The target was ribonuclease H from Phycodnaviridae.

Target sequence: MIEAYTDGSCLGNPGPGGWAYIINKDPKVEDSGGKRITTNNVMEMTAIIKVLEKCLELGITSIRVFTDSNYVRMGLTEWSKNWERNNWKTSTGGDVKNKEEWVKMIELMRKFEIVDIKWVKAHNGNKNNEYVDKLARDYAYLFSKK

Starting minibinder: QELSEEEREQYEKDLAKLYDYQAEAFDEYQNAGISKERIDEFFESGPSPSLPPRERLRALKALVDKALEEKAAQ

Predicted structure:
């Protein structure tokens, strides 16, 4: 199964942020981007959204995606079914925070034969995780300049 | 034993509050400057998922309060 690595970074919360991914295939595919004002959680989610979009563009329908975001893990494994059942409303009746990102991610995942999201600890010595972390941080730094 | 309609409604209400709090706590920790490692620890070793949602929420709030107190003492 093809493996992908993702990371998001933000210099402040909210603040300038970056996202990045690698699809570990031959030739290797990578991309990165950012936003002047965003959050770390949104950048983590954006990295996954972007890699899934690219996979579909490339005709890849079975993918293993590594992330170090517990926010994504909890959302996909705990929160999303309840939020979907409640029409993405919080207990006080407002929209769930980051609803658009959650809905987009889940809709994309449903287009795949297999999406295997693997949670890994940050800074765990894996060279691919370290590289995407650097790409995301570099883009965040780019937006922090003026 | 099946839950009454009232008990089911209360369970779902308590669960929704727990999930809302968990999601909001990520932002609150990050804004306070609590490290990712500390945040991950809270969600990896937090209250047992077998506890009722109301008790999970109470225990989680206590853990968050402790972490914020420790950060403020730095």
């Amino acid at each position: 199964m093809i493996e992908a690595y993702t990371d998001g970074s933000c210099l402040g919360n909210p603040g300038p942020g970056g996202w990045a991914y690698i699809i570990n295939k031959d030739p290797k595919v990578e991309d990165s981007g950012g936003k002047r004002i965003t959050t770390n959680n949104v950048m983590e989610m954006t990295a996954i959204i972007k890699v899934l979009e690219k996979c579909l563009e490339l005709g890849i329908t079975s993918i293993r995606v590594f992330t170090d975001s517990n926010y994504v893990r909890m959302g996909l494994t705990e929160w999303s079914k309840n939020w979907e059942r409640n029409n993405w409303k919080t207990s006080t009746g407002g929209d769930v925070k980051n609803k658009e990102e959650w809905v987009k991610m889940i809709e994309l995942m449903r287009k795949f034969e297999i999406v295997d999201i693997k949670w890994v600890k940050a800074h765990n010595g894996n060279k691919n995780n370290e590289y995407v972390d650097k790409l995301a941080r570099d883009y965040a730094y780019l937006f922090s300049k003026k | 034993q099946e839950l009454s309609e009232e008990e089911r409604e209360q369970y779902e209400k308590d669960l929704a509050k727990l999930y809302d709090y968990q999601a909001e706590a990520f932002d609150e920790y990050q804004n306070a400057g609590i490290s990712k490692e500390r945040i991950d620890e809270f969600f990896e070793s937090g209250p047992s998922p077998s506890l009722p949602p109301r008790e999970r929420l109470r225990a989680l709030k206590a853990l968050v309060d402790k972490a914020l107190e420790e950060k403020a003492a730095q």

All structures and effects on binding described here were predicted by computer, not measured in a laboratory.

## Variant 1: Asp65Ala

Asp65, on binder helix 3, had no stable contact with the target. The short version for Asp65Ala: better predicted binding, making this the reference, the design on which further mutations were built. Ala65 made no contact either. Binder Lys36 gained a salt bridge to target Asp68, though its link to the mutation was unclear.

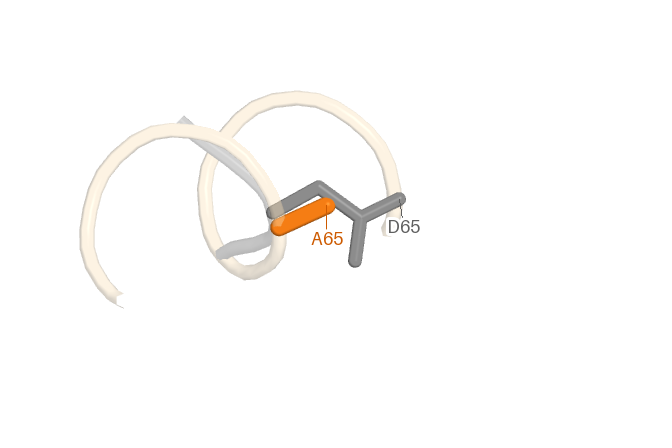
Asp65Ala, with the old side chain gray and the new one orange; target residues, blue in other views, are too distant to appear. Dashes in these pictures mark polar contacts in a single prediction; the text follows the consensus of the predictions, so the two can differ.

## Variant 2: Phe42Leu

Phe42, on binder helix 2, also lacked a lasting target contact. Predicted engagement of the target by the Phe42Leu variant intensified, and it became the reference. The leucine picked up no partner, so the contacts did not explain the gain.

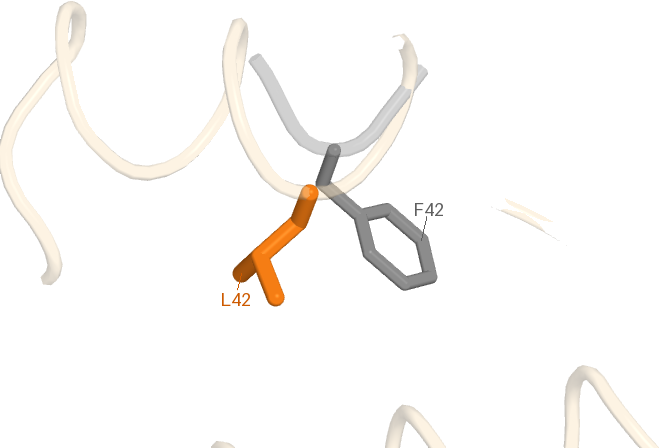
Phe42Leu, with no target residue near enough to show.

## Variant 3: Arg54Lys

Arg54, on binder helix 3, had no regular target partner. With Arg54Lys, the modelled binder gripped the target about the same, and the reference stood. Lysine kept the charge and likewise stayed off the target, probably explaining the tie.

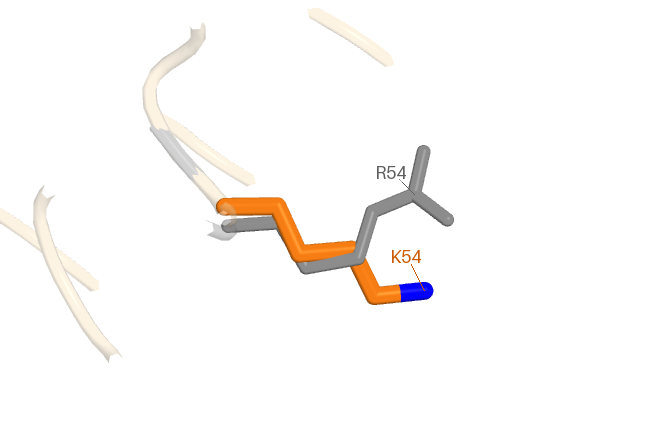
Arg54Lys, with no target residue in range.

## Variant 4: Glu5Pro + Lys17Ala + Glu28Leu

Of these binder helix 1 residues, only Lys17 reached the target, grazing its Ser91. Following the three mutations, the target was predicted to be bound better than by the reference, and all were carried forward. Ala17 still grazed Ser91, while Pro5 and Leu28 found no partners. Elsewhere, binder Phe43 settled against target Met74, and binder Lys36 left target Ala122. The added hydrophobic contact may have helped, but no single mutation could be credited.

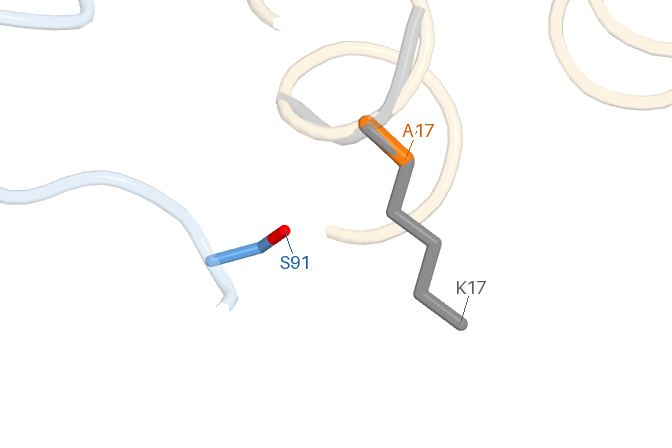
Lys17Ala beside target Ser91.

## Variant 5: Ala17Glu + Ala23Phe + Gln30Asn

On binder helix 1, Ala17 brushed target Ser91, Ala23 nestled against target Trp79 and Trp83, and Gln30 touched target Asn13 and hydrogen-bonded to Asn41. In short, predicted binding was far worse.

Glu17 still brushed Ser91, Phe23 additionally reached target Tyr71, Val96 and Lys97, and the shorter Asn30 lost the Asn41 bond. Binder Tyr19 left target Asn82, and binder Asp20 lost a hydrogen bond to Trp83. A bulky ring in an alanine-sized space may have displaced the helix.

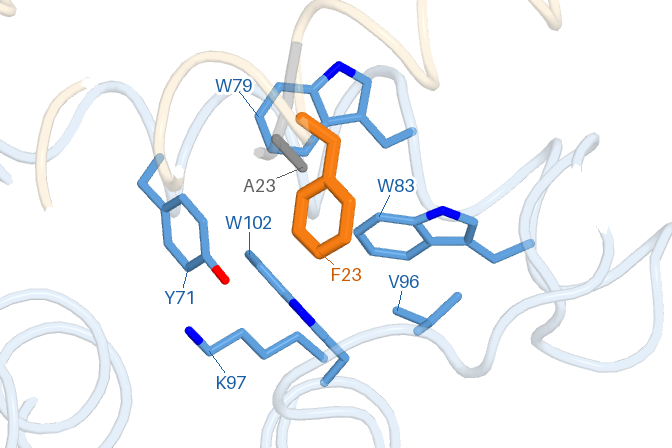
Ala23Phe among target Tyr71, Trp79, Trp83 and Lys97.

## Variant 6: Tyr19Pro + Phe26Leu + Lys36His

Binder Tyr19 lay against target Glu78, Trp79 and Asn82, and binder Phe26 against target Asn70, Tyr71, Met74 and Trp79. Binder Lys36 hydrogen-bonded to the backbone of target Asp68. Predicted engagement by this variant waned sharply. The binder could not be placed reliably, leaving no contacts to interpret. Proline lacks the backbone hydrogen a helix relies on, so disruption of helix 1 was one plausible cause.

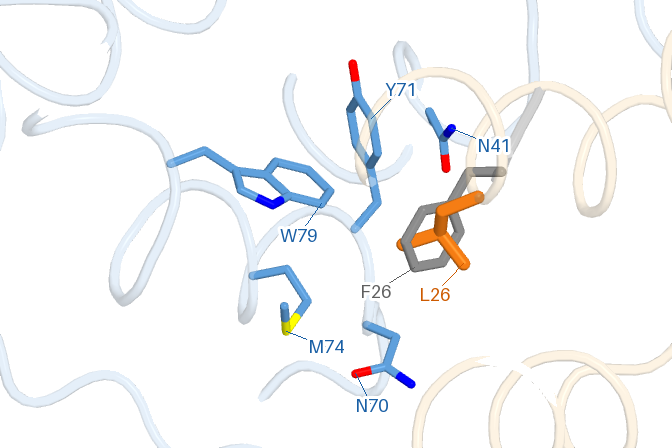
Phe26Leu with target Asn70, Tyr71, Met74 and Trp79.

## Variant 7: Arg38Glu

Arg38, on binder helix 2, made no persistent target contact. With Arg38Glu, the binder was expected to grip about the same, so the reference stayed. Glu38 also had no target partner. Binder Asp40 lost its hydrogen bond to target Asn70, suggesting that this bond was dispensable.

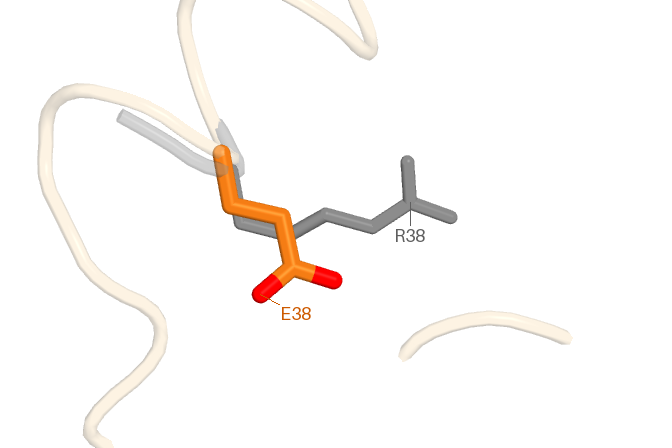
Arg38Glu, too far from the target for any of its residues to appear.

## Variant 8: Asp20Glu + Phe26Leu + Glu44Ala

Binder Asp20 hydrogen-bonded to target Trp83 and Ser91 and rested on Thr90. Binder Phe26 covered the target's Tyr71 patch, and binder Glu44 skimmed target Lys121. Following these mutations, the target was predicted to be bound far worse than by the reference.

Glu20 lost the Trp83 bond, Ala44 had no partner, and Leu26 retained only Tyr71. Leucine probably could not cover the hydrophobic surface as the broad ring had, although its effect was not isolated.

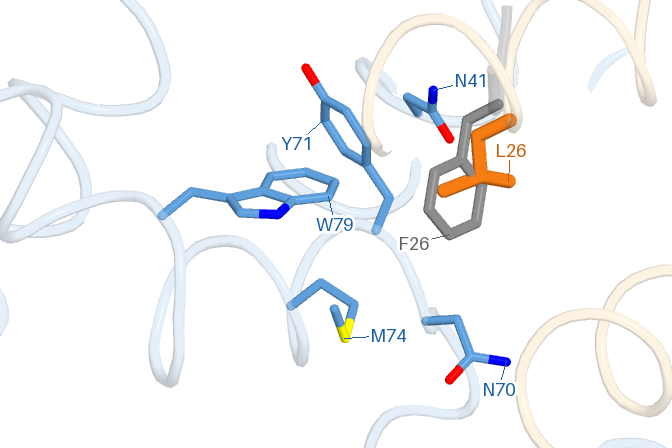
Phe26Leu facing target Asn70, Tyr71, Met74 and Trp79.

## Variant 9: Asp20Tyr

Here binder Asp20, the partner of target Trp83, Thr90 and Ser91, changed alone. The short version for Asp20Tyr: no predicted change, and no new reference. Tyr20 kept only the Thr90 packing, and the bond from binder Asp40 to target Asn70 vanished again. Aspartate's hydrogen bonds may have offered little advantage over bonds to water.

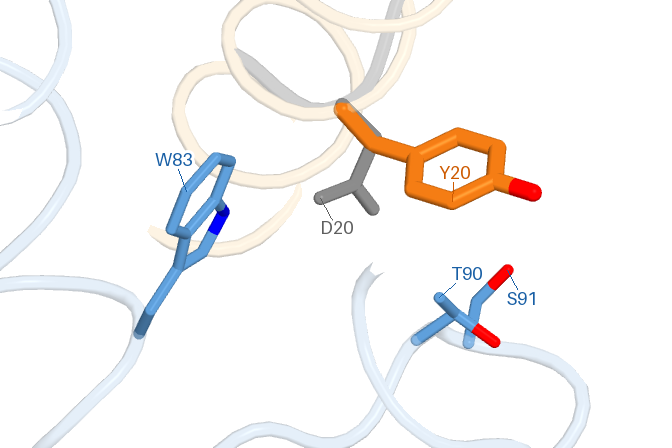
Asp20Tyr beside target Trp83, Thr90 and Ser91.

## Variant 10: Ala23Gln + Asn31Leu + Lys36Tyr

Binder Ala23 sat against target Trp79 and Trp83, while binder Asn31 and Lys36 hydrogen-bonded to target Asn13 and Asp68, respectively. Computed engagement of the target fell steeply.

Gln23 added bonds to target Tyr71 and the Lys97 backbone, Leu31 only grazed Asn13, and Tyr36 moved to target Asn40. Binder Asp20 lost its Trp83 bond, and binder Phe43 left target Met74. Crowding at position 23 was again a possible cause, alongside the lost bonds.

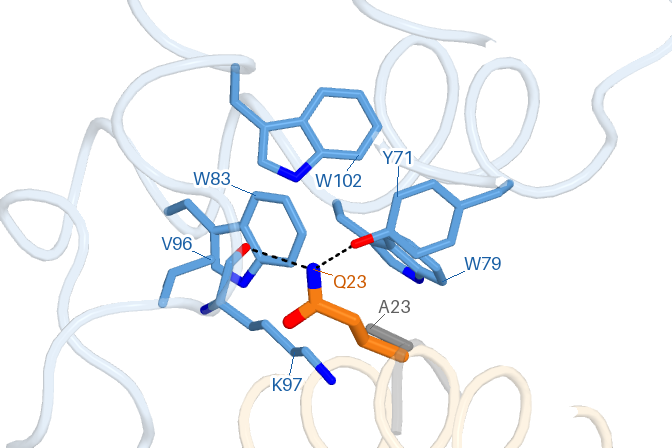
Ala23Gln among target Tyr71, Trp79, Trp83 and Lys97.

## Variant 11: Phe26Met + Gln30Leu + Lys36His

Binder Phe26 covered the hydrophobic patch, while binder Gln30 and Lys36 bonded to target Asn41 and Asp68. With these mutations, the modelled binder gripped the target worse. Met26 kept target Asn70 and Tyr71 but missed Met74 and Trp79. Leu30 and His36 lost the original bonds and met target Asn40, and binder Asp27 picked up Asn41. These substitutes apparently did not make up for the losses.

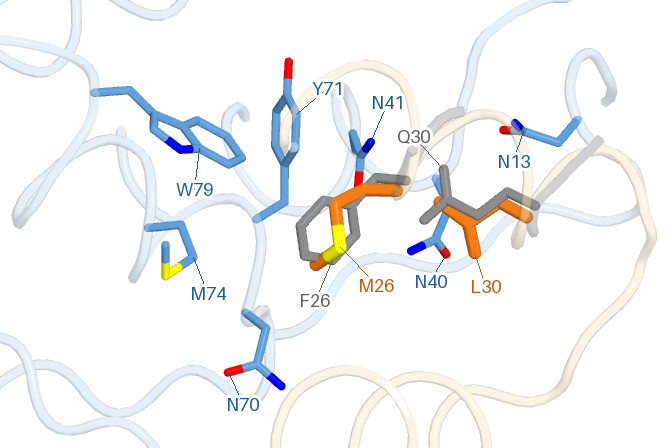
Phe26Met + Gln30Leu with target Asn13, Asn41, Tyr71, Met74 and Trp79.

## Variant 12: Asp40Arg

Asp40, on binder helix 2, hydrogen-bonded to target Asn70. Following Asp40Arg, the target was expected to be bound worse than by the reference. Arg40 merely skimmed target Asn70, Trp119, Val120 and Lys121. Binder Lys36 lost its bond to the target Asp68 backbone and paired with target Glu44, while binder Phe43 left target Met74.

The Asn70 bond had been lost harmlessly before, so these shifts, or a positive charge near Lys121, were likelier explanations.

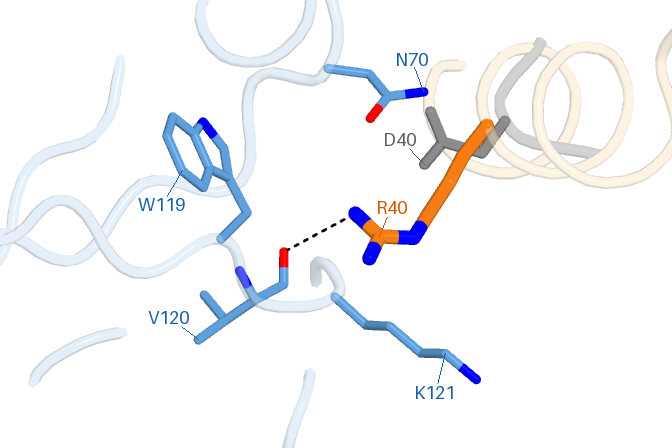
Asp40Arg near target Asn70, Trp119, Val120 and Lys121.

## Variant 13: Tyr19Phe + Asp27Glu + Asp40Ala

Binder Tyr19 touched target Glu78, Trp79 and Asn82, binder Asp27 formed a salt bridge with target Lys97, and binder Asp40 bonded to target Asn70. The short version: worse predicted binding.

Phe19 and Glu27 preserved their contacts, whereas Ala40 hardly reached Asn70. Binder Lys36 traded its Asp68 backbone bond for target Asp7, Glu44 and Ala122. Asp40 may therefore have helped position Lys36.

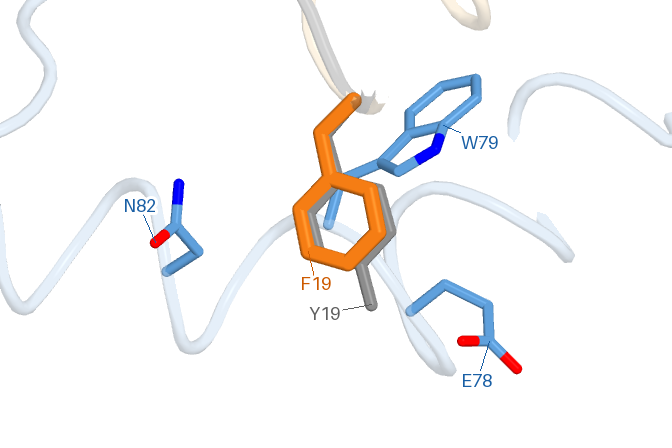
Tyr19Phe against target Glu78, Trp79 and Asn82.

## Variant 14: Ala16Tyr + Asp20Gln + Gln22Met

On binder helix 1, Ala16 brushed target Asn82, Asp20 bonded to target Trp83 and Ser91, and Gln22 bonded to target Trp79. Predicted engagement by this variant waned.

Tyr16 reached target Asn86 and bonded to the loop backbone from Lys89 to Ser91, and binder Arg56 paired with target Glu78. However, Gln20 lost the Trp83 bond, and Met22 touched Trp79 without bonding. Since position 20 had tolerated change, the lost Gln22 bond or the cost of accommodating Tyr16 seemed more plausible causes.

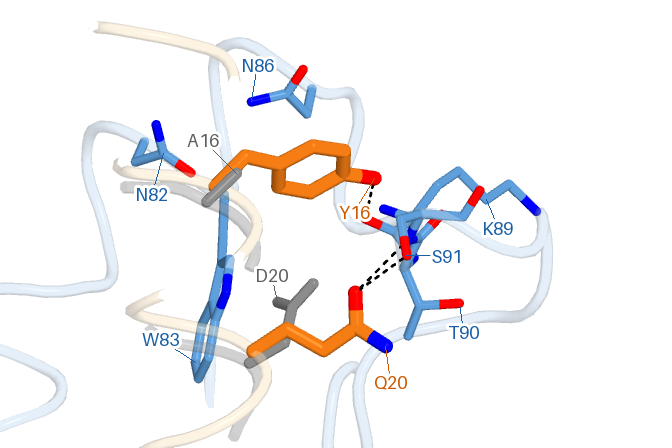
Ala16Tyr + Asp20Gln with target Asn82, Trp83, Asn86, Lys89, Thr90 and Ser91.

## Variant 15: Tyr19Trp

Binder Tyr19 lay across target Glu78, Trp79 and Asn82. With Tyr19Trp, the predicted grip was about the same, and the reference was kept. Trp19 lost Glu78 but held the other two, suggesting that another aromatic ring could serve here.

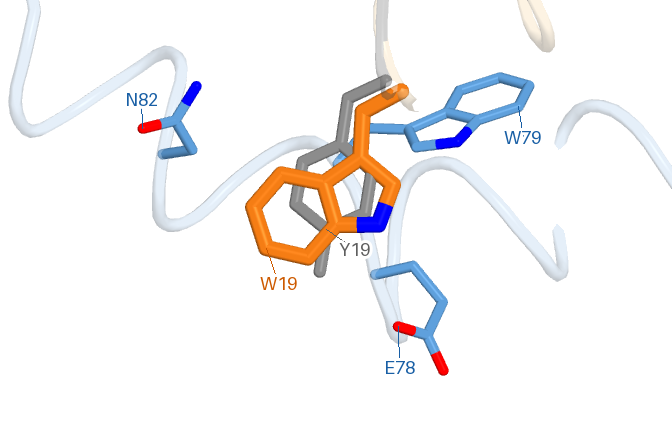
Tyr19Trp against target Glu78, Trp79 and Asn82.

## Variant 16: Asp20Gln + Phe26Thr + Asn31Asp

Binder Asp20 bonded to target Trp83 and Ser91, binder Phe26 covered the hydrophobic patch, and binder Asn31 bonded to target Asn13. Following these mutations, the target was computed to be bound far worse than by the reference.

Gln20 kept only target Thr90, Thr26 kept target Tyr71 and Trp79, and Asp31 switched to a salt bridge with target Lys97. Although binder Phe43 also reached Trp79, losing the ring at position 26 probably contributed to the drop.

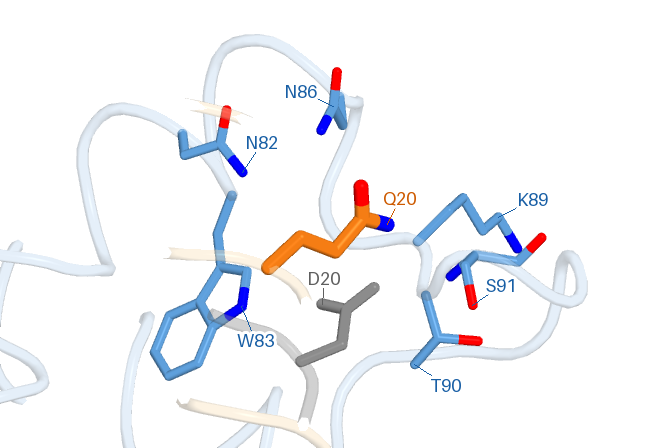
Asp20Gln near target Trp83, Thr90 and Ser91.

## Variant 17: Asn31Gln

Binder Asn31 hydrogen-bonded to Asn13 in a target loop. In brief, Asn31Gln brought no predicted change and was not kept. The longer Gln31 only grazed Asn13, while binder Glu44 gained a salt bridge to target Lys121. Either the original bond mattered little or the bridge compensated.

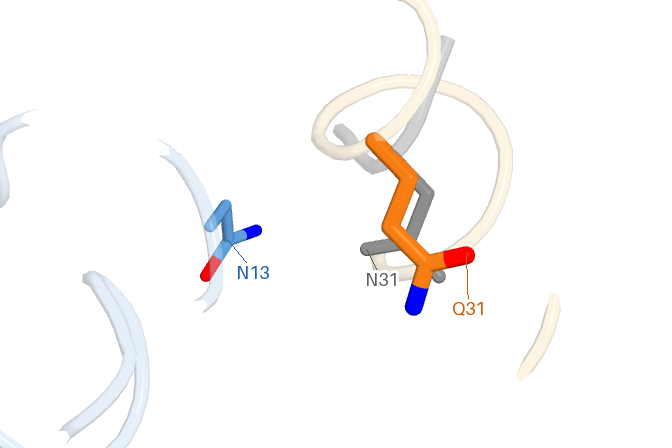
Asn31Gln beside target Asn13.

## Variant 18: Tyr19Met + Asp40Gln + Glu44Met

Binder Tyr19 touched target Glu78, Trp79 and Asn82, binder Asp40 bonded to target Asn70, and binder Glu44 skimmed target Lys121. Modelled engagement of the target weakened.

Met19 lost Glu78, Gln40 shifted to target Lys121 and the Ala122 backbone, and Met44 had no partner. As with the other Asp40 replacements, binder Lys36 lost its bond to the target Asp68 backbone, a possible shared cause.

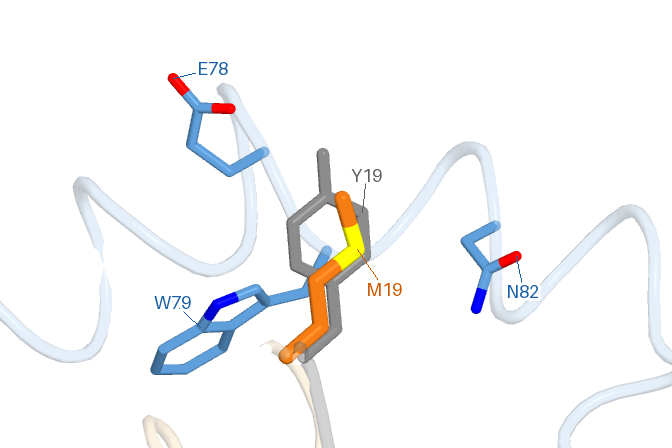
Tyr19Met against target Glu78, Trp79 and Asn82.

## Variant 19: Asp20His

Binder Asp20 bonded to target Trp83 and Ser91 and leaned on Thr90. With Asp20His, the binder was predicted to grip about the same, leaving the reference in place. Like tyrosine, histidine kept only Thr90, again suggesting that the hydrogen bonds were optional.

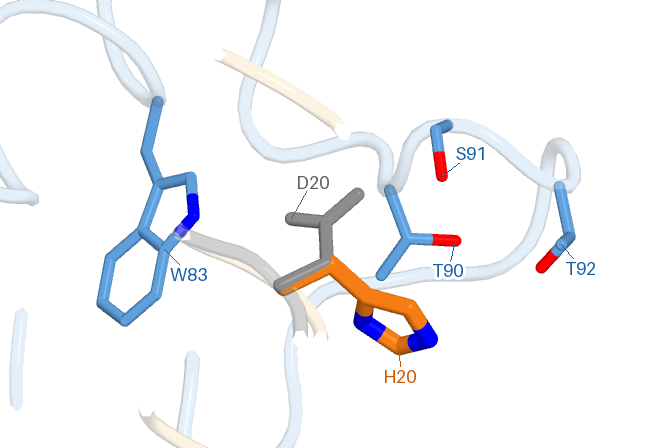
Asp20His beside target Trp83, Thr90, Ser91 and Thr92.

## The final design and what the target favored

The best design was variant 4, carrying Glu5Pro + Lys17Ala + Glu28Leu + Phe42Leu + Asp65Ala. It was predicted to bind far better than the starting design, with a confidently modelled interface. None of these residues did more than graze the target, so their benefit was presumably indirect.

Final sequence: QELSPEEREQYEKDLAALYDYQAEAFDLYQNAGISKERIDELFESGPSPSLPPRERLRALKALVAKALEEKAAQ

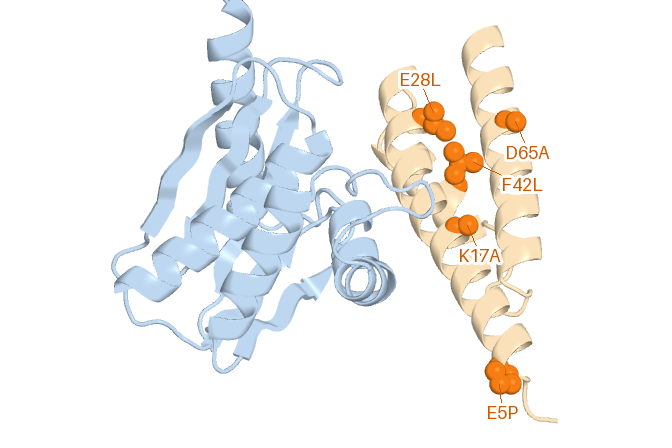
The final complex, with the target pale blue, the binder pale orange and the mutated side chains as orange spheres.

The predictions favored a binder helix laid across target Tyr71, Met74, Trp79 and Trp83, with a small alanine at binder position 23 and a broad phenylalanine at 26. Every variant altering either fared worse, though always with other mutations present. Binder position 19 accepted tyrosine or tryptophan, and binder Phe43 added packing against Met74.

Around that core, the favored design kept polar side chains: binder Gln22, Asp27 and Gln30 for target Trp79, Lys97 and Asn41, respectively. On helix 2, it kept Asp40 together with Lys36, which reached the target Asp68 backbone. Binder position 20 tolerated tyrosine or histidine, and 31 tolerated glutamine.

The predictions argued against bulk at binder position 23, a nonaromatic residue at 26, proline in the middle of the binding helix, and replacing Asp40, particularly with arginine. Extra contacts alone were no sign of better predicted binding.